The target is the antibiotic biosynthesis monooxygenase from Ensifer.

Target sequence: MTAYNCVRFRVRPGQEERFEQLFRSAGRDFEGLRKMALSKSADGSYFSIAEWESLEAIAAARPMMKANLDTFRDTLLELSQDLGVTDPISGEAIFEMAR

Starting binder sequence: LYEELQRRLDRLQDQQDFVQFQIQGVRRKLAAKAAGGDVSQVVIEFAPPSPELAALRGASSEELEAELARLRRQNAELRAAKDEVRRRMAALQ

Folding the sequences together gives this model.
């Protein structure tokens, strides 16, 4: 069943280009990854969204996604004491539509 | 010595990431419970199978609040340990 993984970030002022370059260059040869994007909101927050073949594929990729985080971690702001630098969420699709 | 401190810092960061993912999961369970939702459907992002995680499937709000407090204490301890390692590394530079 198709699944999605989203991650929210806030980037240190002045580190935006470095963050974007490091994020773009991170390895993403993950089994079951279909598509991903990085987006920037008007308030300066970033989020990634990725479509996967399954929740299991996301779970299997988490160690490598953690390794990727470590490559760009120093460009990020802490979101809160509870969260650290990332705010991830995953789930199975309950509705899909493609155009 | 510096390299040993860096490896210790990396391990502490990994431990803290895991604790922070658990905090987020417990907070989501509490929010689901407050909304009348099904707590068993809440995903904890780095959630390998464990007896502690299994014990939370049917947890009451009081049990979840207690776990949250425990995790926040652990997070604070890991933050303090990271700060100490950083201080030692800075002294070597």
């Amino acid at each position: 069943m198709t699944a999605y993984n989203c991650v929210r970030f806030r980037v240190r002022p002045g580190q935006e280009e470095r963050f974007e370059q490091l994020f773009r260059s991170a390895g993403r040869d993950f089994e079951g990854l279909r598509k991903m994007a990085l987006s920037k909101s008007a308030d300066g927050s970033y989020f990634s969204i990725a479509e996967w073949e399954s929740l299991e594929a996301i779970a299997a990729a988490r160690p490598m996604m953690k390794a990727n985080l470590d490559t760009f971690r120093d460009t990020l702001l802490e979101l809160s004491q509870d969260l650290g630098v990332t705010d991830p969420i995953s789930g199975e699709a309950i509705f899909e539509m493609a155009r | 010595l510096y390299e040993e401190l860096q490896r210790r810092l990396d391990r502490l960061q990994d431990q803290q990431d895991f604790v922070q993912f658990q905090i987020q999961g417990v907070r989501r369970k509490l929010a689901a419970k407050a909304a009348g939702g099904d707590v068993s459907q809440v995903v904890i992002e780095f959630a390998p199978p464990s007896p502690e995680l299994a014990a939370l499937r049917g947890a009451s709000s009081e049990e979840l609040e207690a776990e949250l407090a425990r995790l926040r204490r652990q997070n604070a301890e890991l933050r303090a340990a990271k700060d100490e390692v950083r201080r030692r590394m800075a002294a070597l530079q």

All structures and binding effects described here are computed predictions, and it would take experiments to confirm them.

The first mutant carries Q20R, in the binder's first helix. The original Gln20 hydrogen-bonds to the backbone of target Gln81 and rests against target Asp82 and Leu83. Computed binding goes down. The arginine keeps the backbone bond and forms a salt bridge with target Glu78, but binder Arg79 loses its own bridge to that residue. The new charge may simply be taking a partner that was already spoken for. The starting design remains the baseline.

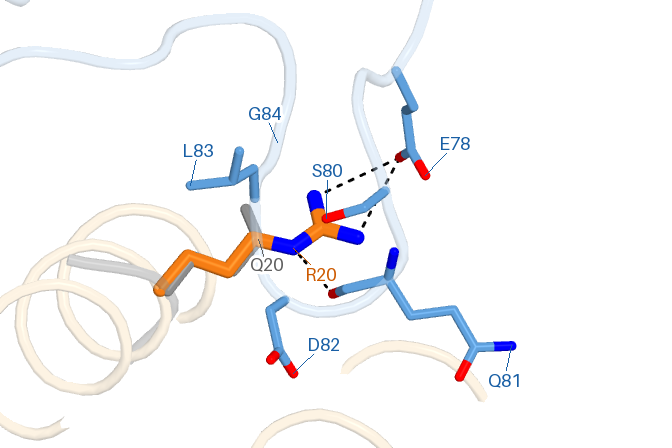
Q20R beside target Glu78 and Ser80 through Gly84, with the old side chain in gray, the new one in orange and target residues in blue. Only one of the repeated predictions is pictured each time, with dashes for its possible hydrogen bonds; the text follows the consensus of the predictions, so the two can differ.

Further along the same helix, R28L replaces an arginine that pairs with target Asp87, hydrogen-bonds to the backbone of Pro88 and lies against Ile89. Predicted affinity decreases. Leucine finds no lasting contact, and binder Phe21 comes away from target Pro88, although binder Gln24 picks up a bond to that proline's backbone. A short hydrocarbon probably cannot make up for arginine's reach, charge and hydrogen bonding.

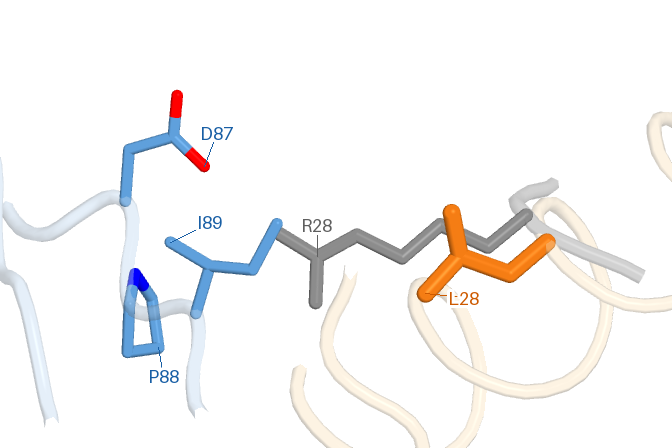
R28L with target Asp87, Pro88 and Ile89.

Binder Gln13, also in the first helix, leans on target Arg73. With Q13M, the modelled interaction gets weaker. Methionine still touches Arg73, and binder Arg79 even gains a hydrogen bond to the backbone of target Gln81, so the contacts do not explain the decline.

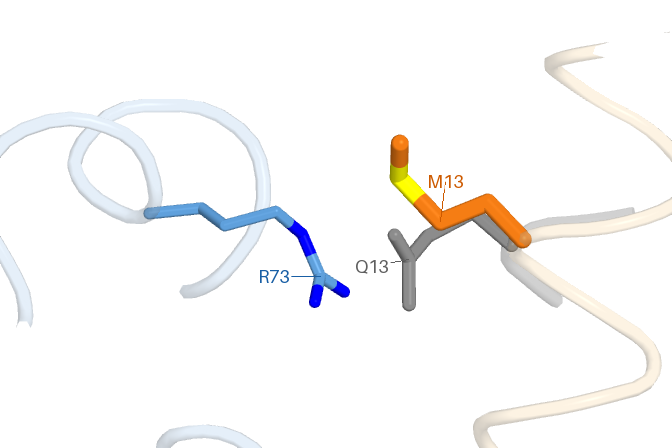
Q13M next to target Arg73.

R28F puts an aromatic ring in place of the arginine that engages target Asp87, Pro88 and Ile89. Computed binding falls below the baseline. Like leucine, phenylalanine makes no stable contact with the target, and binder Gln20 and Phe21 lose packing as well. Hydrophobic side chains of different shapes give the same result, which suggests that this site depends on arginine's polar tip.

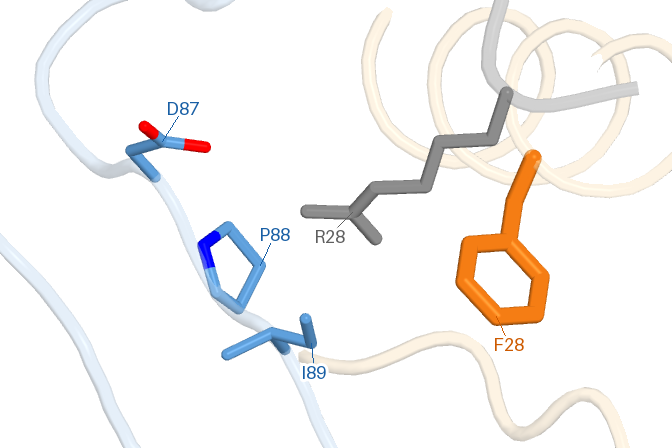
R28F alongside target Asp87, Pro88 and Ile89.

The mutation I23H changes a first-helix isoleucine that sits against Asp82, in a loop of the target. The result is a decrease in predicted affinity. Histidine still meets Asp82, but the binder shifts its position. Some contacts form elsewhere, while binder Arg27 loses its salt bridge to Asp82 and binder Gln20 loses its bond to the backbone of target Gln81. The ring seems to unsettle the polar contacts around it.

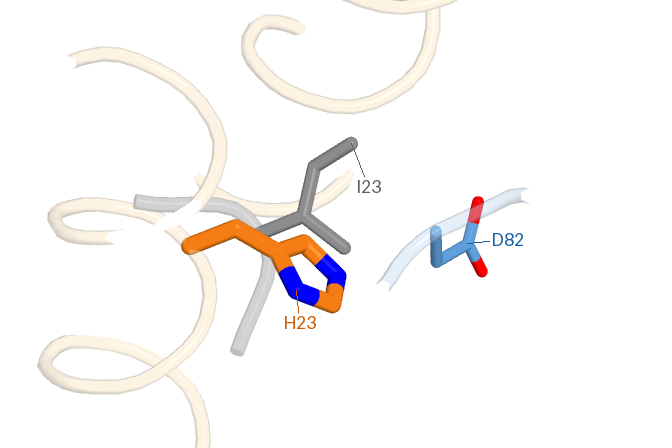
I23H and target Asp82.

I23A trims the same isoleucine, the one touching target Asp82, to a methyl group. The modelled interaction weakens. Alanine falls out of contact, binder Gln20 no longer nestles against target Asp82 and Leu83, and the bridge from binder Arg27 disappears again. Isoleucine may act as a spacer that holds the target loop where its neighbours can reach it.

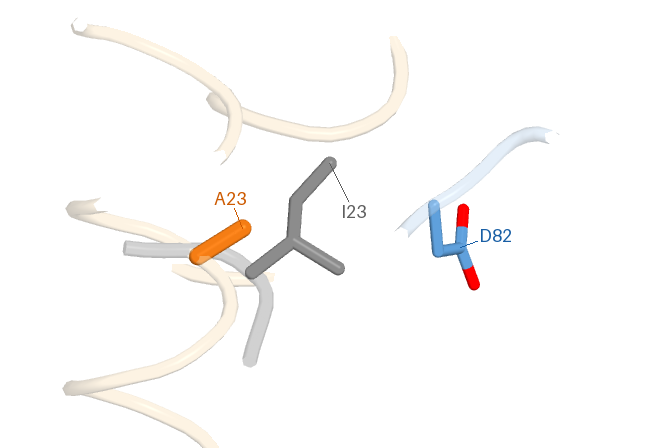
I23A shown with target Asp82.

In the binder's loop, I44D introduces a negative charge at an isoleucine that has no regular contact with the target. Computed binding goes up, and this mutant becomes the baseline. Asp44 only grazes target Arg62, while its neighbour Val43 now settles against target Ser90. An acid near an arginine could be electrostatically helpful, or the loop may adopt a better shape, but no new salt bridge appears to account for the gain.

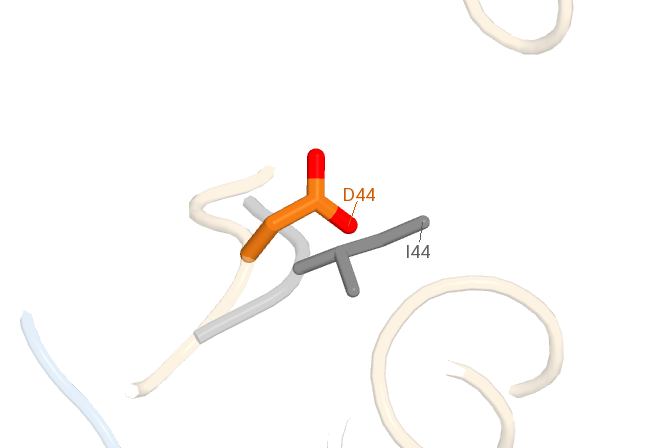
I44D, with no target residue near enough to be drawn.

With Asp44 carried forward, Q24M alters a first-helix glutamine that lies against target Leu83 and Pro88. Predicted affinity drops. Methionine touches the same residues, and their nonpolar side chains would seem to suit it, so the contacts offer no clear reason. The glutamine's amide may contribute something that packing alone misses.

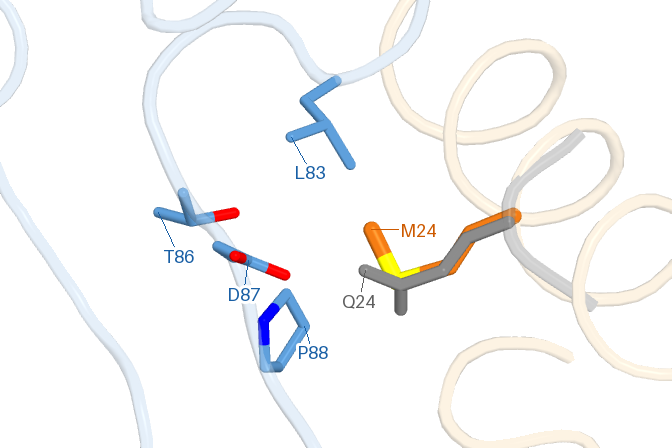
Q24M among target Leu83, Thr86, Asp87 and Pro88.

Q20R comes up again, now on the baseline containing Asp44, where Gln20 still bonds to the backbone of target Gln81 and touches Asp82 and Leu83. The modelled interaction gets much weaker. Arg20 again reaches target Glu78, and this time binder Arg28 loses its salt bridge to target Asp87. In both backgrounds the new ion pair comes at the expense of an existing one, which is probably a poor trade.

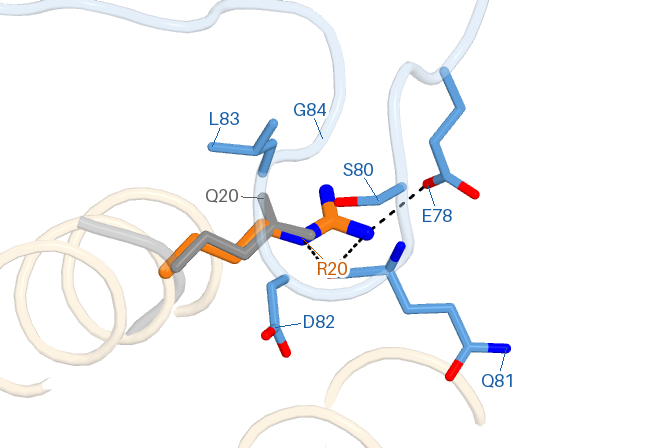
Q20R with target Glu78, Ser80, Gln81, Asp82, Leu83 and Gly84.

I23Y places a large ring with a hydroxyl group where isoleucine meets target Asp82. Computed binding declines. Tyrosine does hydrogen-bond to Asp82, but binder Gln20 lets go of target Gln81 and Asp82, and binder Gln24 leaves target Pro88. Histidine, alanine and tyrosine all cost Gln20 its contact with Asp82, so isoleucine's size and shape appear to matter for the residues around it.

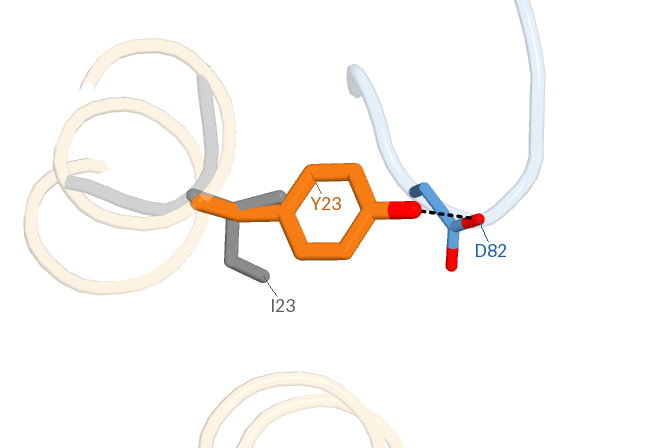
I23Y beside target Asp82.

Back in the binder's loop, F46Y adds a hydroxyl to a phenylalanine that, in the current baseline, rests on target Arg62, Met65 and Pro88. Predicted affinity is essentially unchanged, and the mutation is not kept. Tyrosine retains only the contact with Arg62. Losing the others at no apparent cost hints that the ring's packing contributes little.

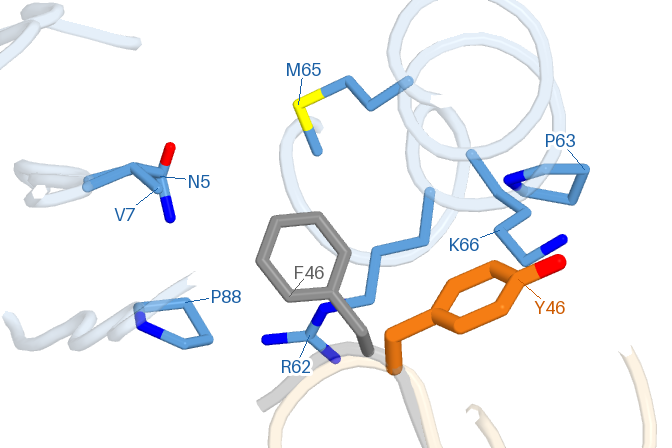
F46Y with target Asn5, Val7, Arg62, Pro63, Met65, Lys66 and Pro88.

Q13D swaps the glutamine lying against target Arg73 for a shorter, acidic residue. Computed binding goes down sharply. Despite their opposite charges, Asp13 makes no steady connection with Arg73, and binder Gln20 loses its bond to the backbone of target Gln81. Aspartate may be too short to reach, and it adds negative charge where binder Asp14 and Asp17 already sit close to target Asp70.

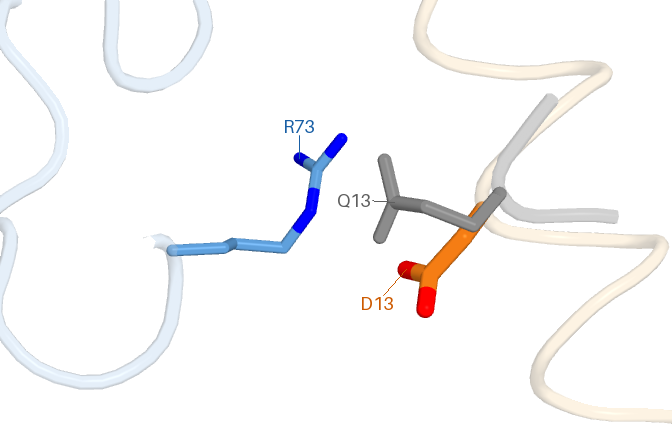
Q13D and target Arg73.

F46S exchanges the loop phenylalanine, with its contacts to target Arg62, Met65 and Pro88, for a small polar serine. The modelled interaction gets stronger, so F46S joins I44D in the baseline. Serine itself only brushes Arg62. Around it, however, binder Asp44 and Glu45 now hydrogen-bond to that arginine through their backbones, and binder Ala47 tucks against it. Removing the ring probably lets the loop close around Arg62 in a way that neither phenylalanine nor tyrosine allows.

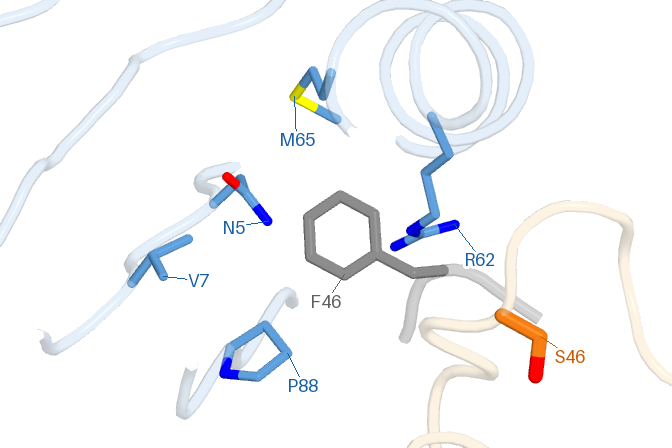
F46S with target Asn5, Val7, Arg62, Met65 and Pro88.

On this baseline, Q13E turns the glutamine beside target Arg73 into an acid of nearly the same shape. Predicted affinity decreases, even though Glu13 forms a salt bridge with Arg73. Its extra reach may explain why it costs less than aspartate did, while the bridge perhaps fails to repay the price of more charge in an acidic neighbourhood.

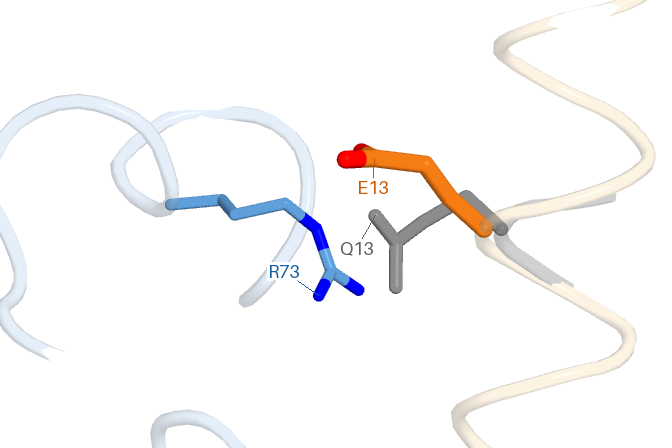
Q13E shown with target Arg73.

Phe21, in the binder's first helix, lays its ring against target Pro88, and F21Y gives that ring a hydroxyl. This lowers computed binding. Tyrosine holds no consistent contact with the target, and binder Gln24 also parts from Pro88. Aromatic rings often sit well on proline, but this spot may lack room or a partner for a polar tip.

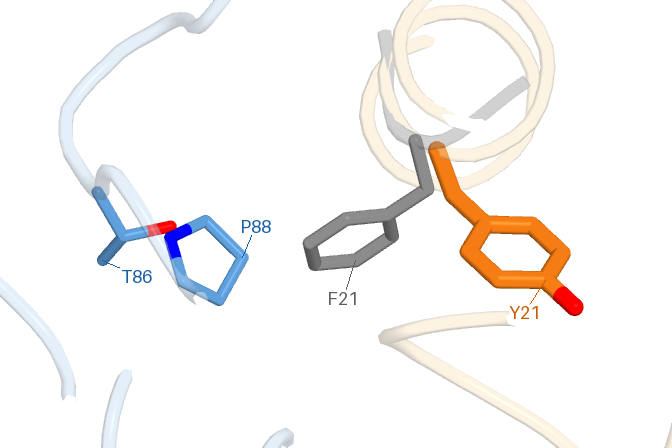
F21Y near target Thr86 and Pro88.

In the binder's third helix, N75S shortens an asparagine that hydrogen-bonds to the backbone of target Gln81. A large decrease in predicted affinity follows. Serine hardly reaches Gln81, and the effects spread: binder Phe21 separates from target Pro88, and binder Arg28 from target Asp87 and Ile89. The asparagine's bond may help set the angle at which the whole binder sits.

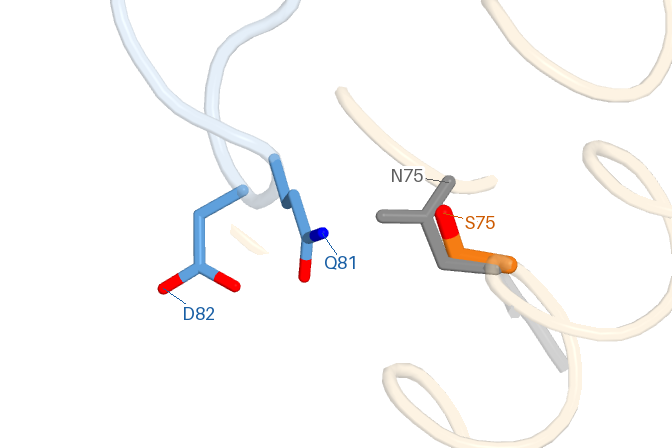
N75S alongside target Gln81 and Asp82.

D17G removes a first-helix side chain that forms salt bridges with target Lys66 and Arg73 while lying near the like-charged Asp70. Computed binding falls steeply. The binder can no longer be placed on the target with confidence, so there are no new contacts to interpret. Loss of the salt bridges is a likely cause, and glycine's flexibility could also destabilize the helix.

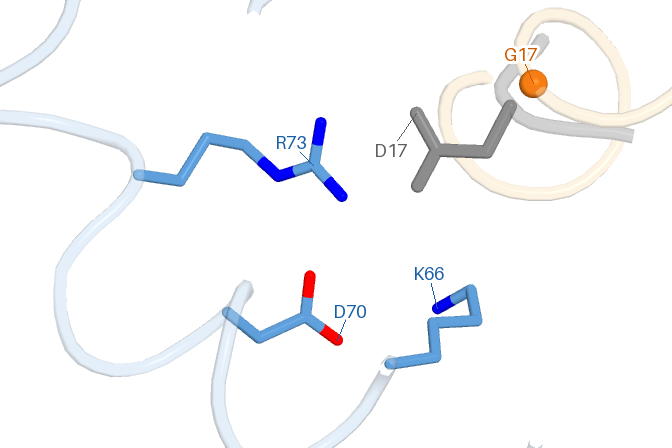
D17G with target Lys66, Asp70 and Arg73.

R79Q neutralizes a third-helix arginine that pairs with target Glu78 and touches Gln81. The modelled interaction stays about as strong as before, and the baseline keeps its arginine. Glutamine makes no lasting contact with the target, which suggests that this salt bridge adds little overall, as is common for ion pairs that compete with water.

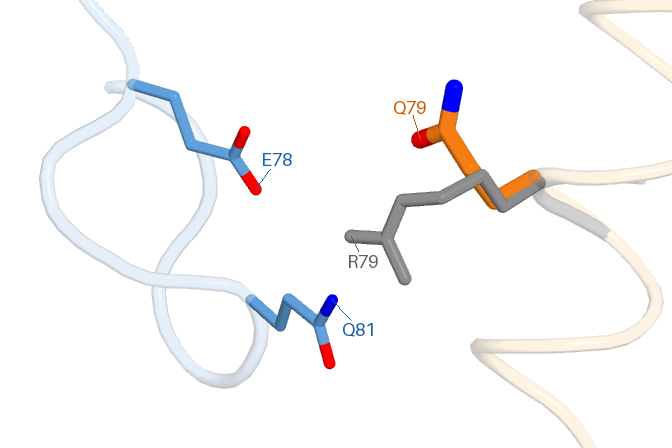
R79Q beside target Glu78 and Gln81.

Q24R brings a long, positive side chain to the position where glutamine now touches only target Pro88. Predicted affinity decreases greatly. Arg24 lies against target Leu83 and Pro88, but binder Phe21 loses Pro88, and binder Arg28 loses its hold on target Asp87 and Ile89. Sitting about one helical turn from each, the new arginine may crowd Phe21 and repel Arg28.

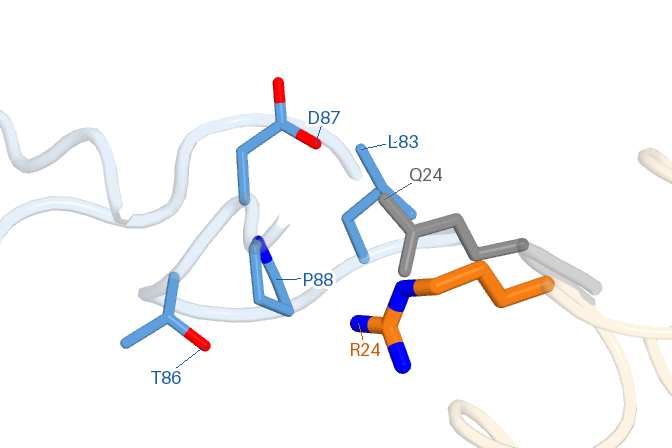
Q24R among target Leu83, Thr86, Asp87 and Pro88.

The best design is the starting binder with I44D and F46S. Its computed binding is far stronger than that of the start, and its interface is predicted with confidence.

Final binder sequence: LYEELQRRLDRLQDQQDFVQFQIQGVRRKLAAKAAGGDVSQVVDESAPPSPELAALRGASSEELEAELARLRRQNAELRAAKDEVRRRMAALQ

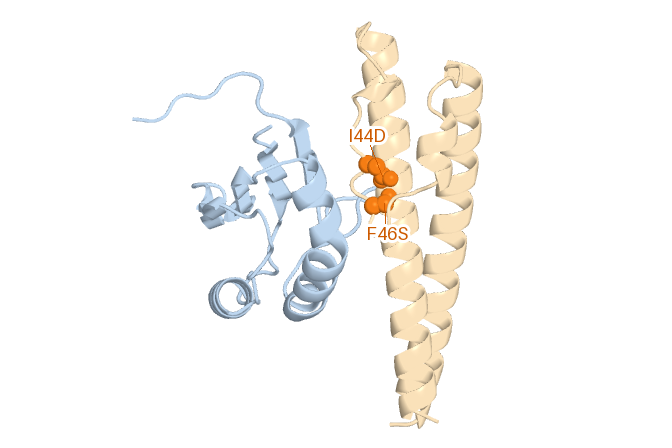
The whole final complex, with the target in pale blue, the binder in pale orange and the side chains changed by I44D and F46S as orange spheres.

The predictions favor a binder whose first helix matches the target's charges at particular places. That means an acid at binder position 17 for target Lys66 and Arg73, and an arginine at 28 for target Asp87 and the backbone of Pro88. Between them, the preferred binder residues are a nonpolar Phe21 against target Pro88 and a medium-sized, branched Ile23 against target Asp82, which also pairs with binder Arg27 and Arg72. Neutral amides fare best among the residues tried at binder positions 13, 20, 24 and 75, with Gln20 and Asn75 holding the backbone of target Gln81. Binder Arg79 appears more dispensable.

In the binder's loop, the predictions favor aspartate at 44 and a small serine at 46. These seem to work largely indirectly, letting the loop backbone engage target Arg62 while binder Glu45 keeps its salt bridge there and its hydrogen bonds to target Ser90.

The changes to avoid in the binder, by the same predictions, are glycine at 17, serine at 75, arginine at 20 or 24, acids at 13, methionine at 13 or 24, hydrophobic residues at 28, tyrosine at 21, and rings or alanine at 23. On this target, a new salt bridge or hydrogen bond often displaces a contact nearby, and modelled binding is best when the helical contacts stay in place and the loop fits closely around target Arg62.